Student: The target is a sulfurtransferase TusA family protein from the Vibrio harveyi group.

Target sequence: MGAWMELDTRGYPCPEPVAMTKVKLRHMNYGDSIVVINDTPSCIRDLQRLCTFLDHTLIAVEYNGPIARVTIRKGLEGEDY

Starting antibody Fv: VH: EVQLQQSGAELVRPGALVKLSCKASGFTFTKYNMHWVKQRPEQGLELIGWINTKSGETIYDPKFQDKASITADTSSNTAYLQLSSLTSEDTAVYYCARLNQYKLGYWGQGTTLTVSS VL: DIKMTQSPSSMSASLGESVTITCKASRDIYDDLSWYQQKPWKSPKTLIYYTDELDDGVPSRFSGSGSGQDYSLTISSLESDDTATYYCLQTRNDVKTFGSGTKLELK

Computed backbone of the complex, before any changes:
């Protein structure tokens, strides 16, 4: 497994959480993962769409009440890194 | 072990073009972004820019946008810094460095560029 | 662009003393700050990353702190080996910027 980090985006209006996540993904190594924390349903959907658009892997979306933890791995599923 | 081996010192004339290299070994080259850093003798460190070695996408500090061109060759595991229209302001040591998410953890040994008239 | 204001530009201190170097960002950088040590004729070496995490092999007399816009490197119990120039680096946005450096001399 690659390295892991968290990014808390609560308190930011859309589309800021997506922009923040894109910057972090640019800094990350391929195969590493980021957990994006958000509690706004439209931002959570946009984070999921980001994975498809930028060829990253959506690992999980996990809810605890209104709070979601969106786990994204840099790079395509099945590629060796 | 991770190594970043940079090309040797360069002495060039103003107005010329130079291409510096940084050969990587000991890690998967396309996994990591590569950075170029300038250090003039009485100045501090300046980050020129960086490249995603897998996609070829580059980011530059605006101060270097018209001066520097960063490329990577995945067949040779080598990153390059090309500097154009050289002036005395380009006389510096140039470093390549590999960033992870939080730090420039591995640095090349540096390449001295001297631009003399 | 995020500007980093590092101070002081130089300092002298005695063996065994404690010194603090500061970096101020022009806006919040959310702990995305690292510290580097550079000795003459050598490549920079990581000391601290993510504000307060010691890199492997770095003595515990080096410590980092800060949040928001204001960050510090503290070197306690100064040793002669600490004579060097120190830089901060912010990695919050795509355009990464170093502080201007602090030259530390003992005595």
């Amino acid at each position: 497994m690659g390295a892991w980090m968290e990014l808390d985006t609560r308190g930011y209006p859309c589309p800021e959480p997506v922009a923040m996540t894109k910057v972090k993904l640019r800094h990350m190594n391929y195969g590493d993962s980021i957990v994006v924390i958000n509690d706004t349903p439209s931002c959570i959907r946009d984070l999921q769409r980001l994975c498809t658009f930028l060829d990253h892997t959506l690992i999980a979306v996990e809810y605890n009440g209104p709070i979601a933890r969106v786990t994204i791995r840099k790079g395509l599923e099945g590629e060796d890194y | 072990e991770v190594q970043l081996q940079q090309s040797g010192a360069e002495l060039v004339r103003p107005g010329a073009l130079v291409k510096l290299s940084c050969k990587a070994s000991g890690f998967t080259f396309t996994k990591y972004n590569m950075h170029w850093v300038k250090q003039r003798p009485e100045q501090g460190l300046e980050l020129i820019g960086w490249i995603n070695t897998k996609s070829g996408e580059t980011i530059y500090d605006p101060k270097f946008q018209d001066k520097a061109s960063i490329t990577a060759d995945t067949s040779s595991n080598t990153a390059y810094l090309q500097l154009s229209s050289l002036t005395s302001e380009d006389t510096a040591v140039y470093y390549c460095a590999r960033l992870n998410q939080y730090k420039l953890g591995y640095w090349g040994q540096g390449t001295t560029l001297t631009v003399s008239s | 662009d995020i500007k980093m204001t590092q101070s002081p530009s130089s300092m002298s201190a005695s063996l065994g003393e404690s010194v603090t170097i500061t970096c101020k960002a022009s806006r919040d950088i959310y702990d995305d700050l690292s510290w580097y040590q550079q000795k003459p004729w050598k490549s920079p070496k990581t000391l601290i990353y993510y504000t307060d995490e010691l890199d492997d092999g770095v003595p515990s007399r080096f410590s980092g702190s800060g949040s928001g816009q204001d960050y510090s490197l503290t070197i306690s119990s100064l040793e002669s080996d600490d004579t060097a120039t120190y830089y901060c680096l912010q990695t919050r946005n795509d355009v990464k910027t170093f502080g201007s450096g602090t030259k530390l001399e003992l005595k």

Tutor: All structures and binding effects here are predictions, and none of these binders has been made or tested.

Student: Numbering each chain sequentially, the first mutant has Y to F at position 32 of the heavy chain (HC) and D to E at position 94 of the light chain (LC). What happens?

Tutor: The predicted effect is strongly negative, and no reliable complex emerges. Originally, HC Y32 rests against target N29, and LC D94 forms a salt bridge with target R26. Both edits are conservative, so the lost hydroxyl or the longer acid may matter, but I can't tell which. The starting Fv remains the working design.

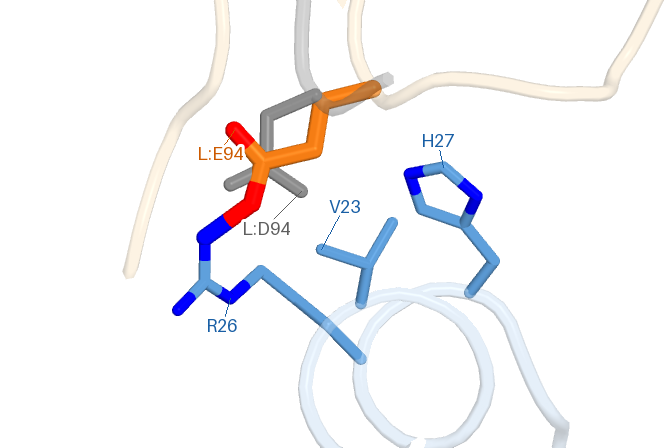
LC D to E at position 94 beside target V23, R26 and H27, with old side chains gray, new ones orange and target residues blue. These views use one predicted model apiece and draw its polar contacts as dashes; the description keeps to bonds found in a majority of the models.

Student: What about HC Y to R at position 32, HC N to I at position 100 and LC N to S at position 93?

Tutor: Their predicted effect is very negative, leaving the binding mode uncertain. HC N100 and LC N93 only graze the target, near its H27. Replacing the HC Y32 ring against target N29 with a flexible charge is one possible cause.

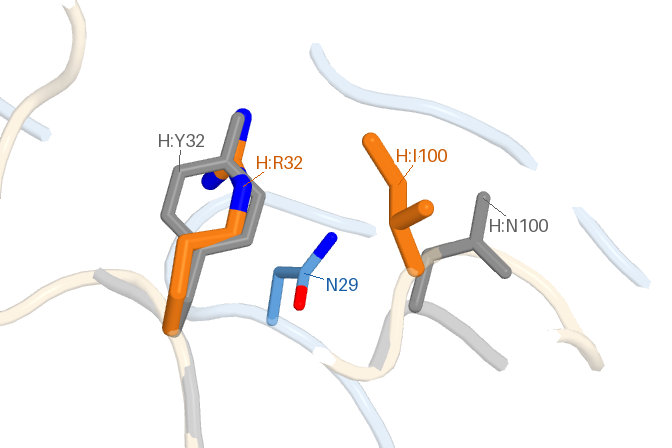
HC Y to R at position 32 and N to I at position 100, overlaid on the working design's pose near target N29.

Student: And HC N to G at position 33, with LC N to A at position 93 and D to N at position 94?

Tutor: The predicted effect is sharply negative, with no dependable placement. Target R26 normally receives a backbone hydrogen bond from HC N33 and a salt bridge from LC D94. Glycine has no side chain and asparagine no charge, so both holds on that arginine may suffer.

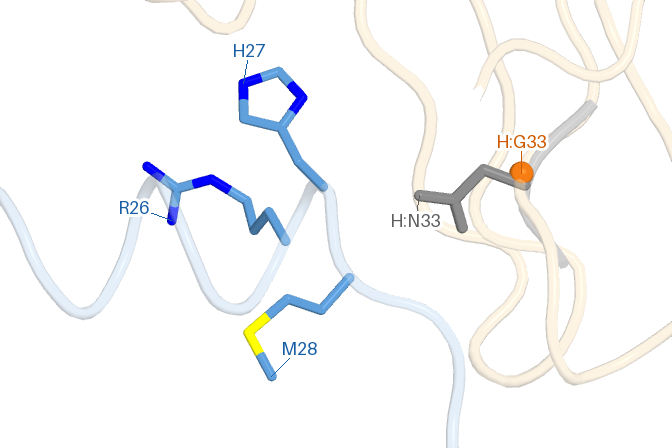
HC N to G at position 33, overlaid on the working design's pose near target R26, H27 and M28.

Student: Suppose the LC gets D to E at position 32 and D to G at position 94?

Tutor: That has a large negative predicted effect, and the pose is unresolved. These aspartates pair with target K24 and R26, respectively. Lengthening one acid and removing the other plausibly spoils the match to this basic helix.

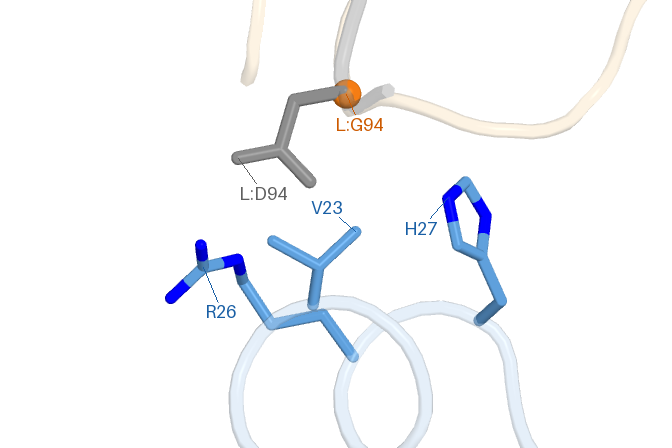
LC D to G at position 94, overlaid on the working design's pose near target V23, R26 and H27.

Student: How about HC K to R at position 54 with LC N to K at position 93?

Tutor: The predicted effect is positive, and this becomes the working design. HC R54, like the lysine, lies against target Y30 and pairs with target E79. LC K93 makes a backbone hydrogen bond to target H27, which the asparagine only brushed. That bond may help, as may arginine's flat end against a ring, but neither edit is isolated.

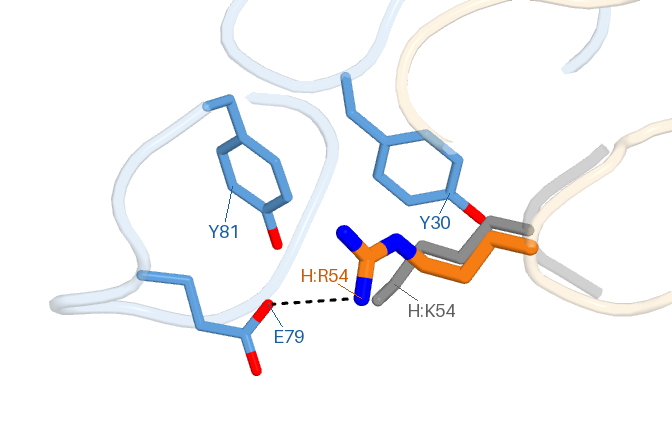
HC K to R at position 54, with target Y30, E79 and Y81.

Student: What follows from LC D to G at position 32 and Y to T at position 50?

Tutor: A strongly negative predicted effect, without a trustworthy pose. LC Y50 hardly reaches target E6, so I suspect the removal of the LC D32 salt bridge to target K24 more.

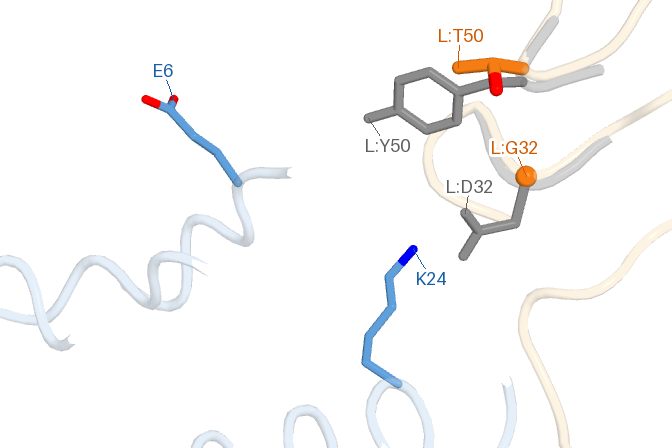
LC D to G at position 32 and Y to T at position 50, overlaid on the working design's pose near target E6 and K24.

Student: And LC K to Y at position 93 with D to M at position 94?

Tutor: The predicted effect is heavily negative, and the docking is uncertain. Methionine cannot replace the aspartate's charge opposite target R26. A bulky tyrosine might also shift the loop where LC K93 bonds to target H27.

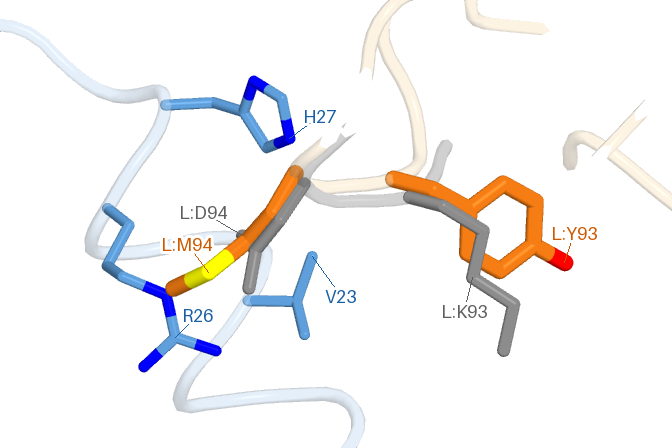
LC K to Y at position 93 and D to M at position 94, overlaid on the working design's pose near target V23, R26 and H27.

Student: Take HC T to F at position 30, HC Q to I at position 101 and LC R to I at position 92.

Tutor: Together they have a very negative predicted effect, with no convincing complex. HC T30 skims target Y30, HC Q101 leans on target H27, and LC R92 sits near the like charge of target K24. Any relief of that repulsion is apparently outweighed, though the contacts don't show by what.

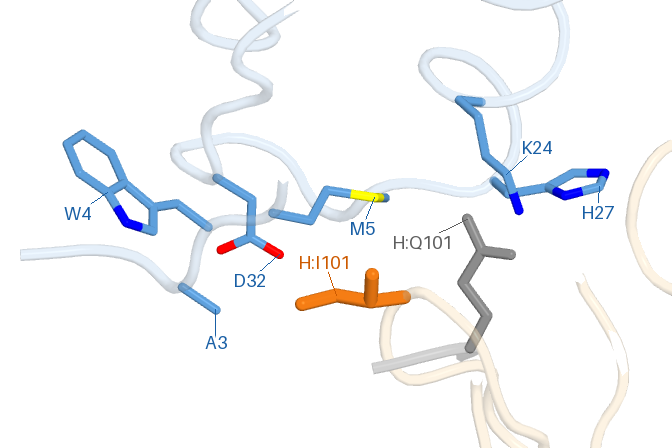
HC Q to I at position 101, with target A3, W4, M5, K24, H27 and D32.

Student: What do HC N to Q at position 100 and Q to G at position 101 do?

Tutor: Their predicted effect is negative. HC Q100 just brushes target N29, as the asparagine did. HC G101 only grazes target M5, H27 and N29, so losing the glutamine's packing against H27 may be the cost.

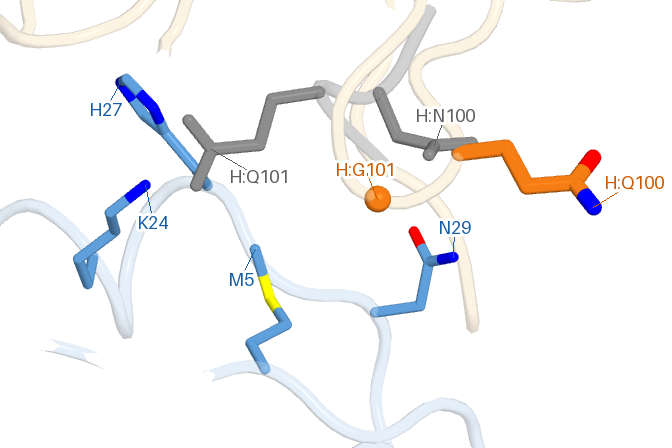
HC N to Q at position 100 and Q to G at position 101, with target M5, K24, H27 and N29.

Student: And in the LC, D to N at position 32, Y to D at position 50 and T to Q at position 91?

Tutor: The predicted effect is strongly negative. LC N32 offers target K24 a hydrogen bond instead of a salt bridge, LC D50 loses the faint touch on target E6, and LC Q91 keeps the backbone bond to target H27. HC N100 gains a hydrogen bond to target N29, and LC R92 a salt bridge to target E16. These apparently cannot compensate, perhaps because the charge opposite K24 matters more.

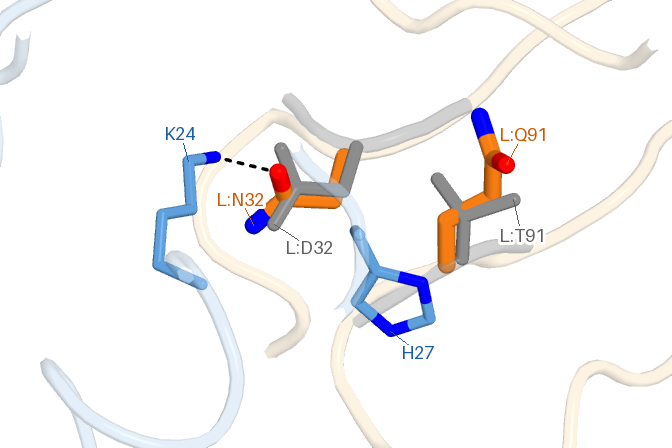
LC D to N at position 32 and T to Q at position 91, with target K24 and H27.

Student: How does HC N to R at position 100 fare with LC D to E at position 32?

Tutor: It has a large negative predicted effect and no settled pose. Arginine adds bulk and charge where asparagine scarcely meets target N29, and glutamate may overreach target K24. Either could be responsible.

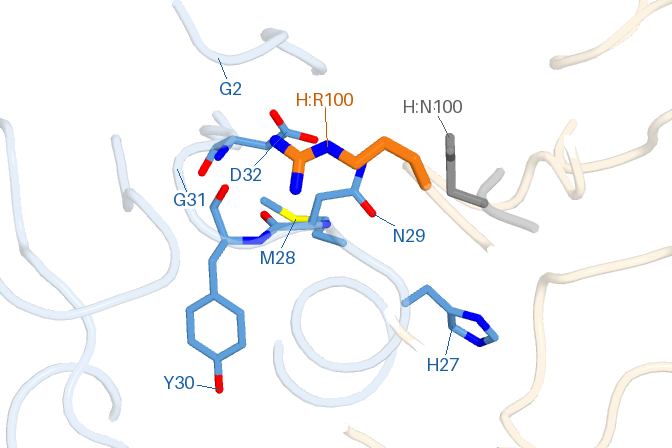
HC N to R at position 100, overlaid on the working design's pose near target G2, H27, M28, N29, Y30, G31 and D32.

Student: What about HC E to V at position 57 and Y to L at position 102?

Tutor: The predicted effect is sharply negative, and no pose is reliable. HC E57 lightly touches target R26, so valine removes a complementary charge nearby. HC Y102 lies on target M5, which leucine could also suit. The contacts leave the cause open.

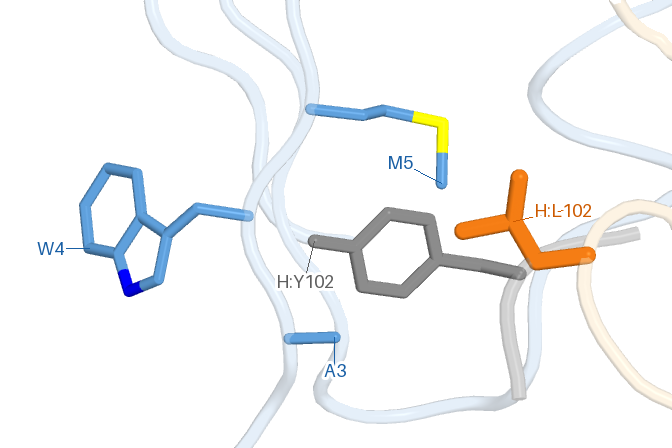
HC Y to L at position 102, overlaid on the working design's pose near target A3, W4 and M5.

Student: Consider HC K to G at position 31, HC Y to D at position 102 and LC Y to F at position 30.

Tutor: Here the predicted effect is negative. HC G31 keeps the backbone-to-backbone bond with target Y30 but loses packing on target N29, Y30 and Y81. HC D102 trades target M5 for a salt bridge to target K24, and LC F30 packs against target Y12 without the former hydrogen bond.

Elsewhere, HC R54 reaches target Y81, HC N100 bonds to target N29, and LC D94 bonds to target H27 while LC K93 lets go of it. The lost packing may outweigh the gains.

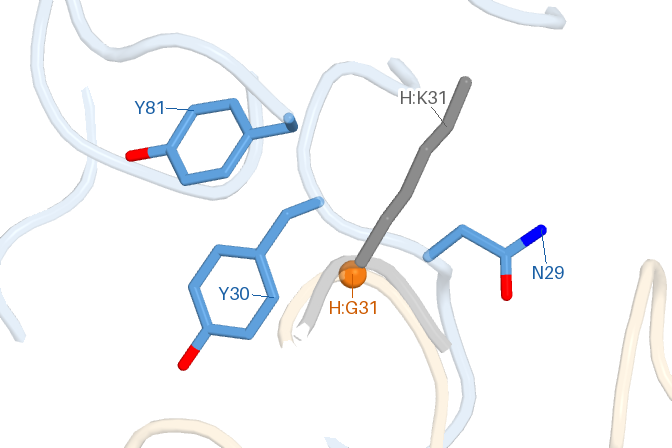
HC K to G at position 31, with target N29, Y30 and Y81.

Student: And HC W to L at position 50 with R to M at position 54?

Tutor: The predicted effect is very negative, and the complex is poorly defined. HC W50 covers target R26 and H27 with a broad ring that leucine probably cannot replace. Methionine might still pack against target Y30, but cannot pair with target E79 as arginine does.

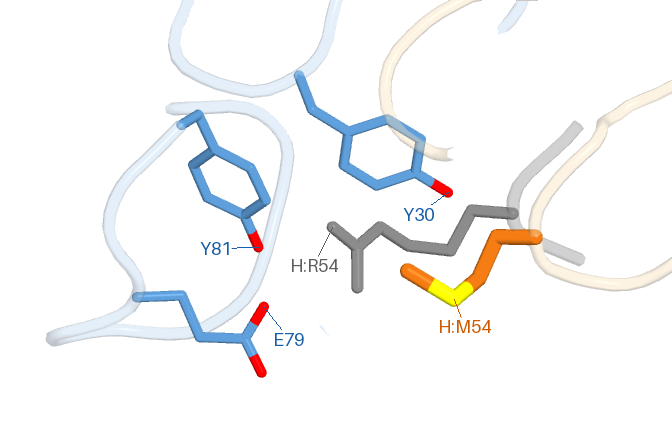
HC R to M at position 54, overlaid on the working design's pose near target Y30, E79 and Y81.

Student: What comes of HC R to K at position 54 and Q to L at position 101?

Tutor: A negative predicted effect. The restored lysine contacts target Y30 but misses target E79. HC L101 lies against target M5 and M28 instead of H27, and LC D94 picks up target V23. Added hydrophobic contact doesn't guarantee a gain, and either edit could account for the decline.

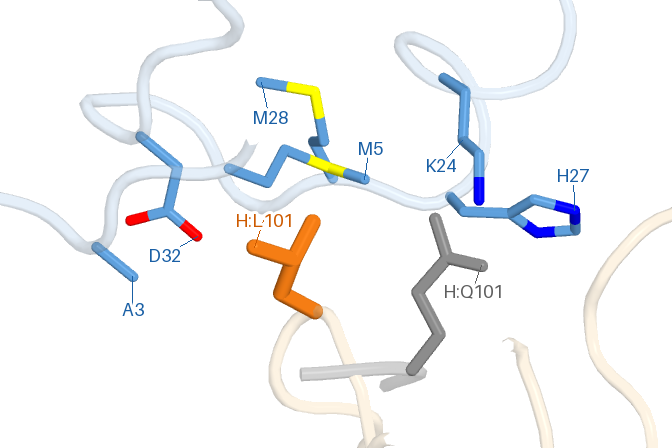
HC Q to L at position 101, with target A3, M5, K24, H27, M28 and D32.

Student: How about HC T to P at position 30 and K to N at position 31?

Tutor: This pair has a positive predicted effect and joins the working design. HC P30 skims target Y30, as threonine did. HC N31 retains the backbone bond to that tyrosine and packs against it and target Y81, though no longer N29. HC R54 loses its salt bridge to target E79, so that seems dispensable. The contacts don't explain the gain, although proline may steady the loop.

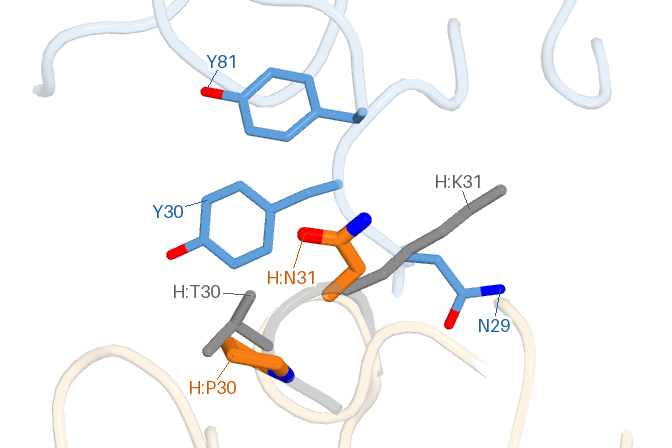
HC T to P at position 30 and K to N at position 31, with target N29, Y30 and Y81.

Student: And HC L to F at position 99 with N to E at position 100?

Tutor: The predicted effect is strongly negative, with no credible placement. HC L99 has no lasting target contact, and HC N100 only grazes target H27 and N29. Every mutant replacing that asparagine has fared worse, hinting at a role in loop shape.

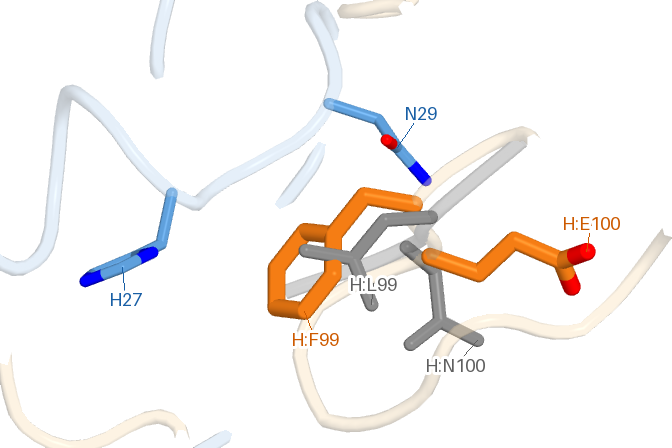
HC L to F at position 99 and N to E at position 100, overlaid on the working design's pose near target H27 and N29.

Student: What about HC L to F at position 99, HC Y to L at position 102 and LC Y to G at position 30?

Tutor: The predicted effect is positive, so all three are carried forward. HC F99 packs against target H27, which leucine didn't hold, and HC L102 maintains the contact with target M5. LC G30 gives up the hydrogen bond and packing with target Y12. The new aromatic contact may drive the gain, but it isn't isolated. Both HC edits appeared earlier in much poorer mutants, so their companions evidently matter.

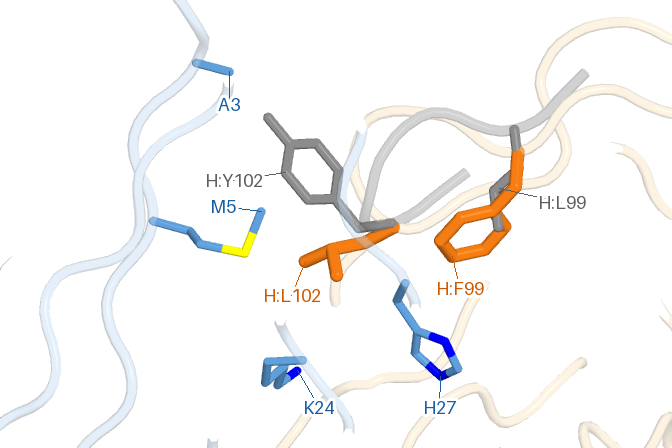
HC L to F at position 99 and Y to L at position 102, with target A3, M5, K24 and H27.

Student: Which design is best overall?

Tutor: This one, whose modelled interface is confident and whose predicted binding is far better than the start's: VH: EVQLQQSGAELVRPGALVKLSCKASGFTFPNYNMHWVKQRPEQGLELIGWINTRSGETIYDPKFQDKASITADTSSNTAYLQLSSLTSEDTAVYYCARFNQLKLGYWGQGTTLTVSS VL: DIKMTQSPSSMSASLGESVTITCKASRDIGDDLSWYQQKPWKSPKTLIYYTDELDDGVPSRFSGSGSGQDYSLTISSLESDDTATYYCLQTRKDVKTFGSGTKLELK

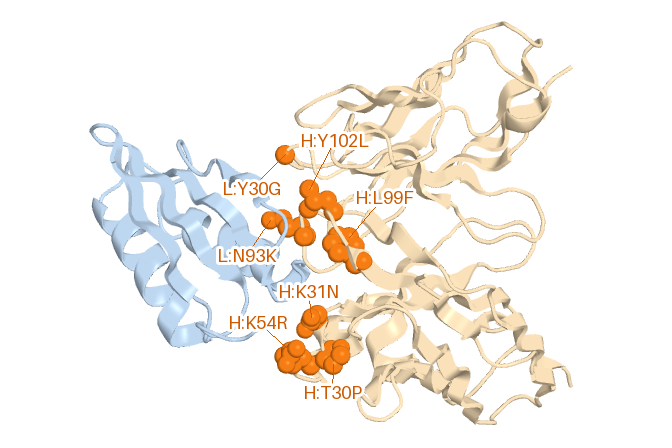
The final complex, with the target pale blue, the binder pale orange and side chains that differ from the start as orange spheres.

Student: So what does this target want from a binder?

Tutor: The predictions favor short acids at LC positions 32 and 94, facing target K24 and R26. They favor surrounding target H27 with aromatic HC W50 and F99, the long side chain of LC K96, and backbone hydrogen bonds involving LC T91 and K93. Polar HC N33 holds the backbone of target R26 and H27.

Along the target's adjoining loop, HC Y32 rests on N29, HC N31 and N52 hydrogen-bond to Y30, and HC N31 and R54 pack against Y30 and Y81. Target M5 suits a hydrophobic partner at HC position 102, while the bonds to target Y12 and E79 appear optional.

The predictions argue against lengthening or neutralizing either LC acid, shrinking HC W50, or replacing HC Y32, N33, N100 or Q101. Since edits always come in groups, the warning is firmest for the acids, where varied substitutions repeatedly accompany large predicted losses.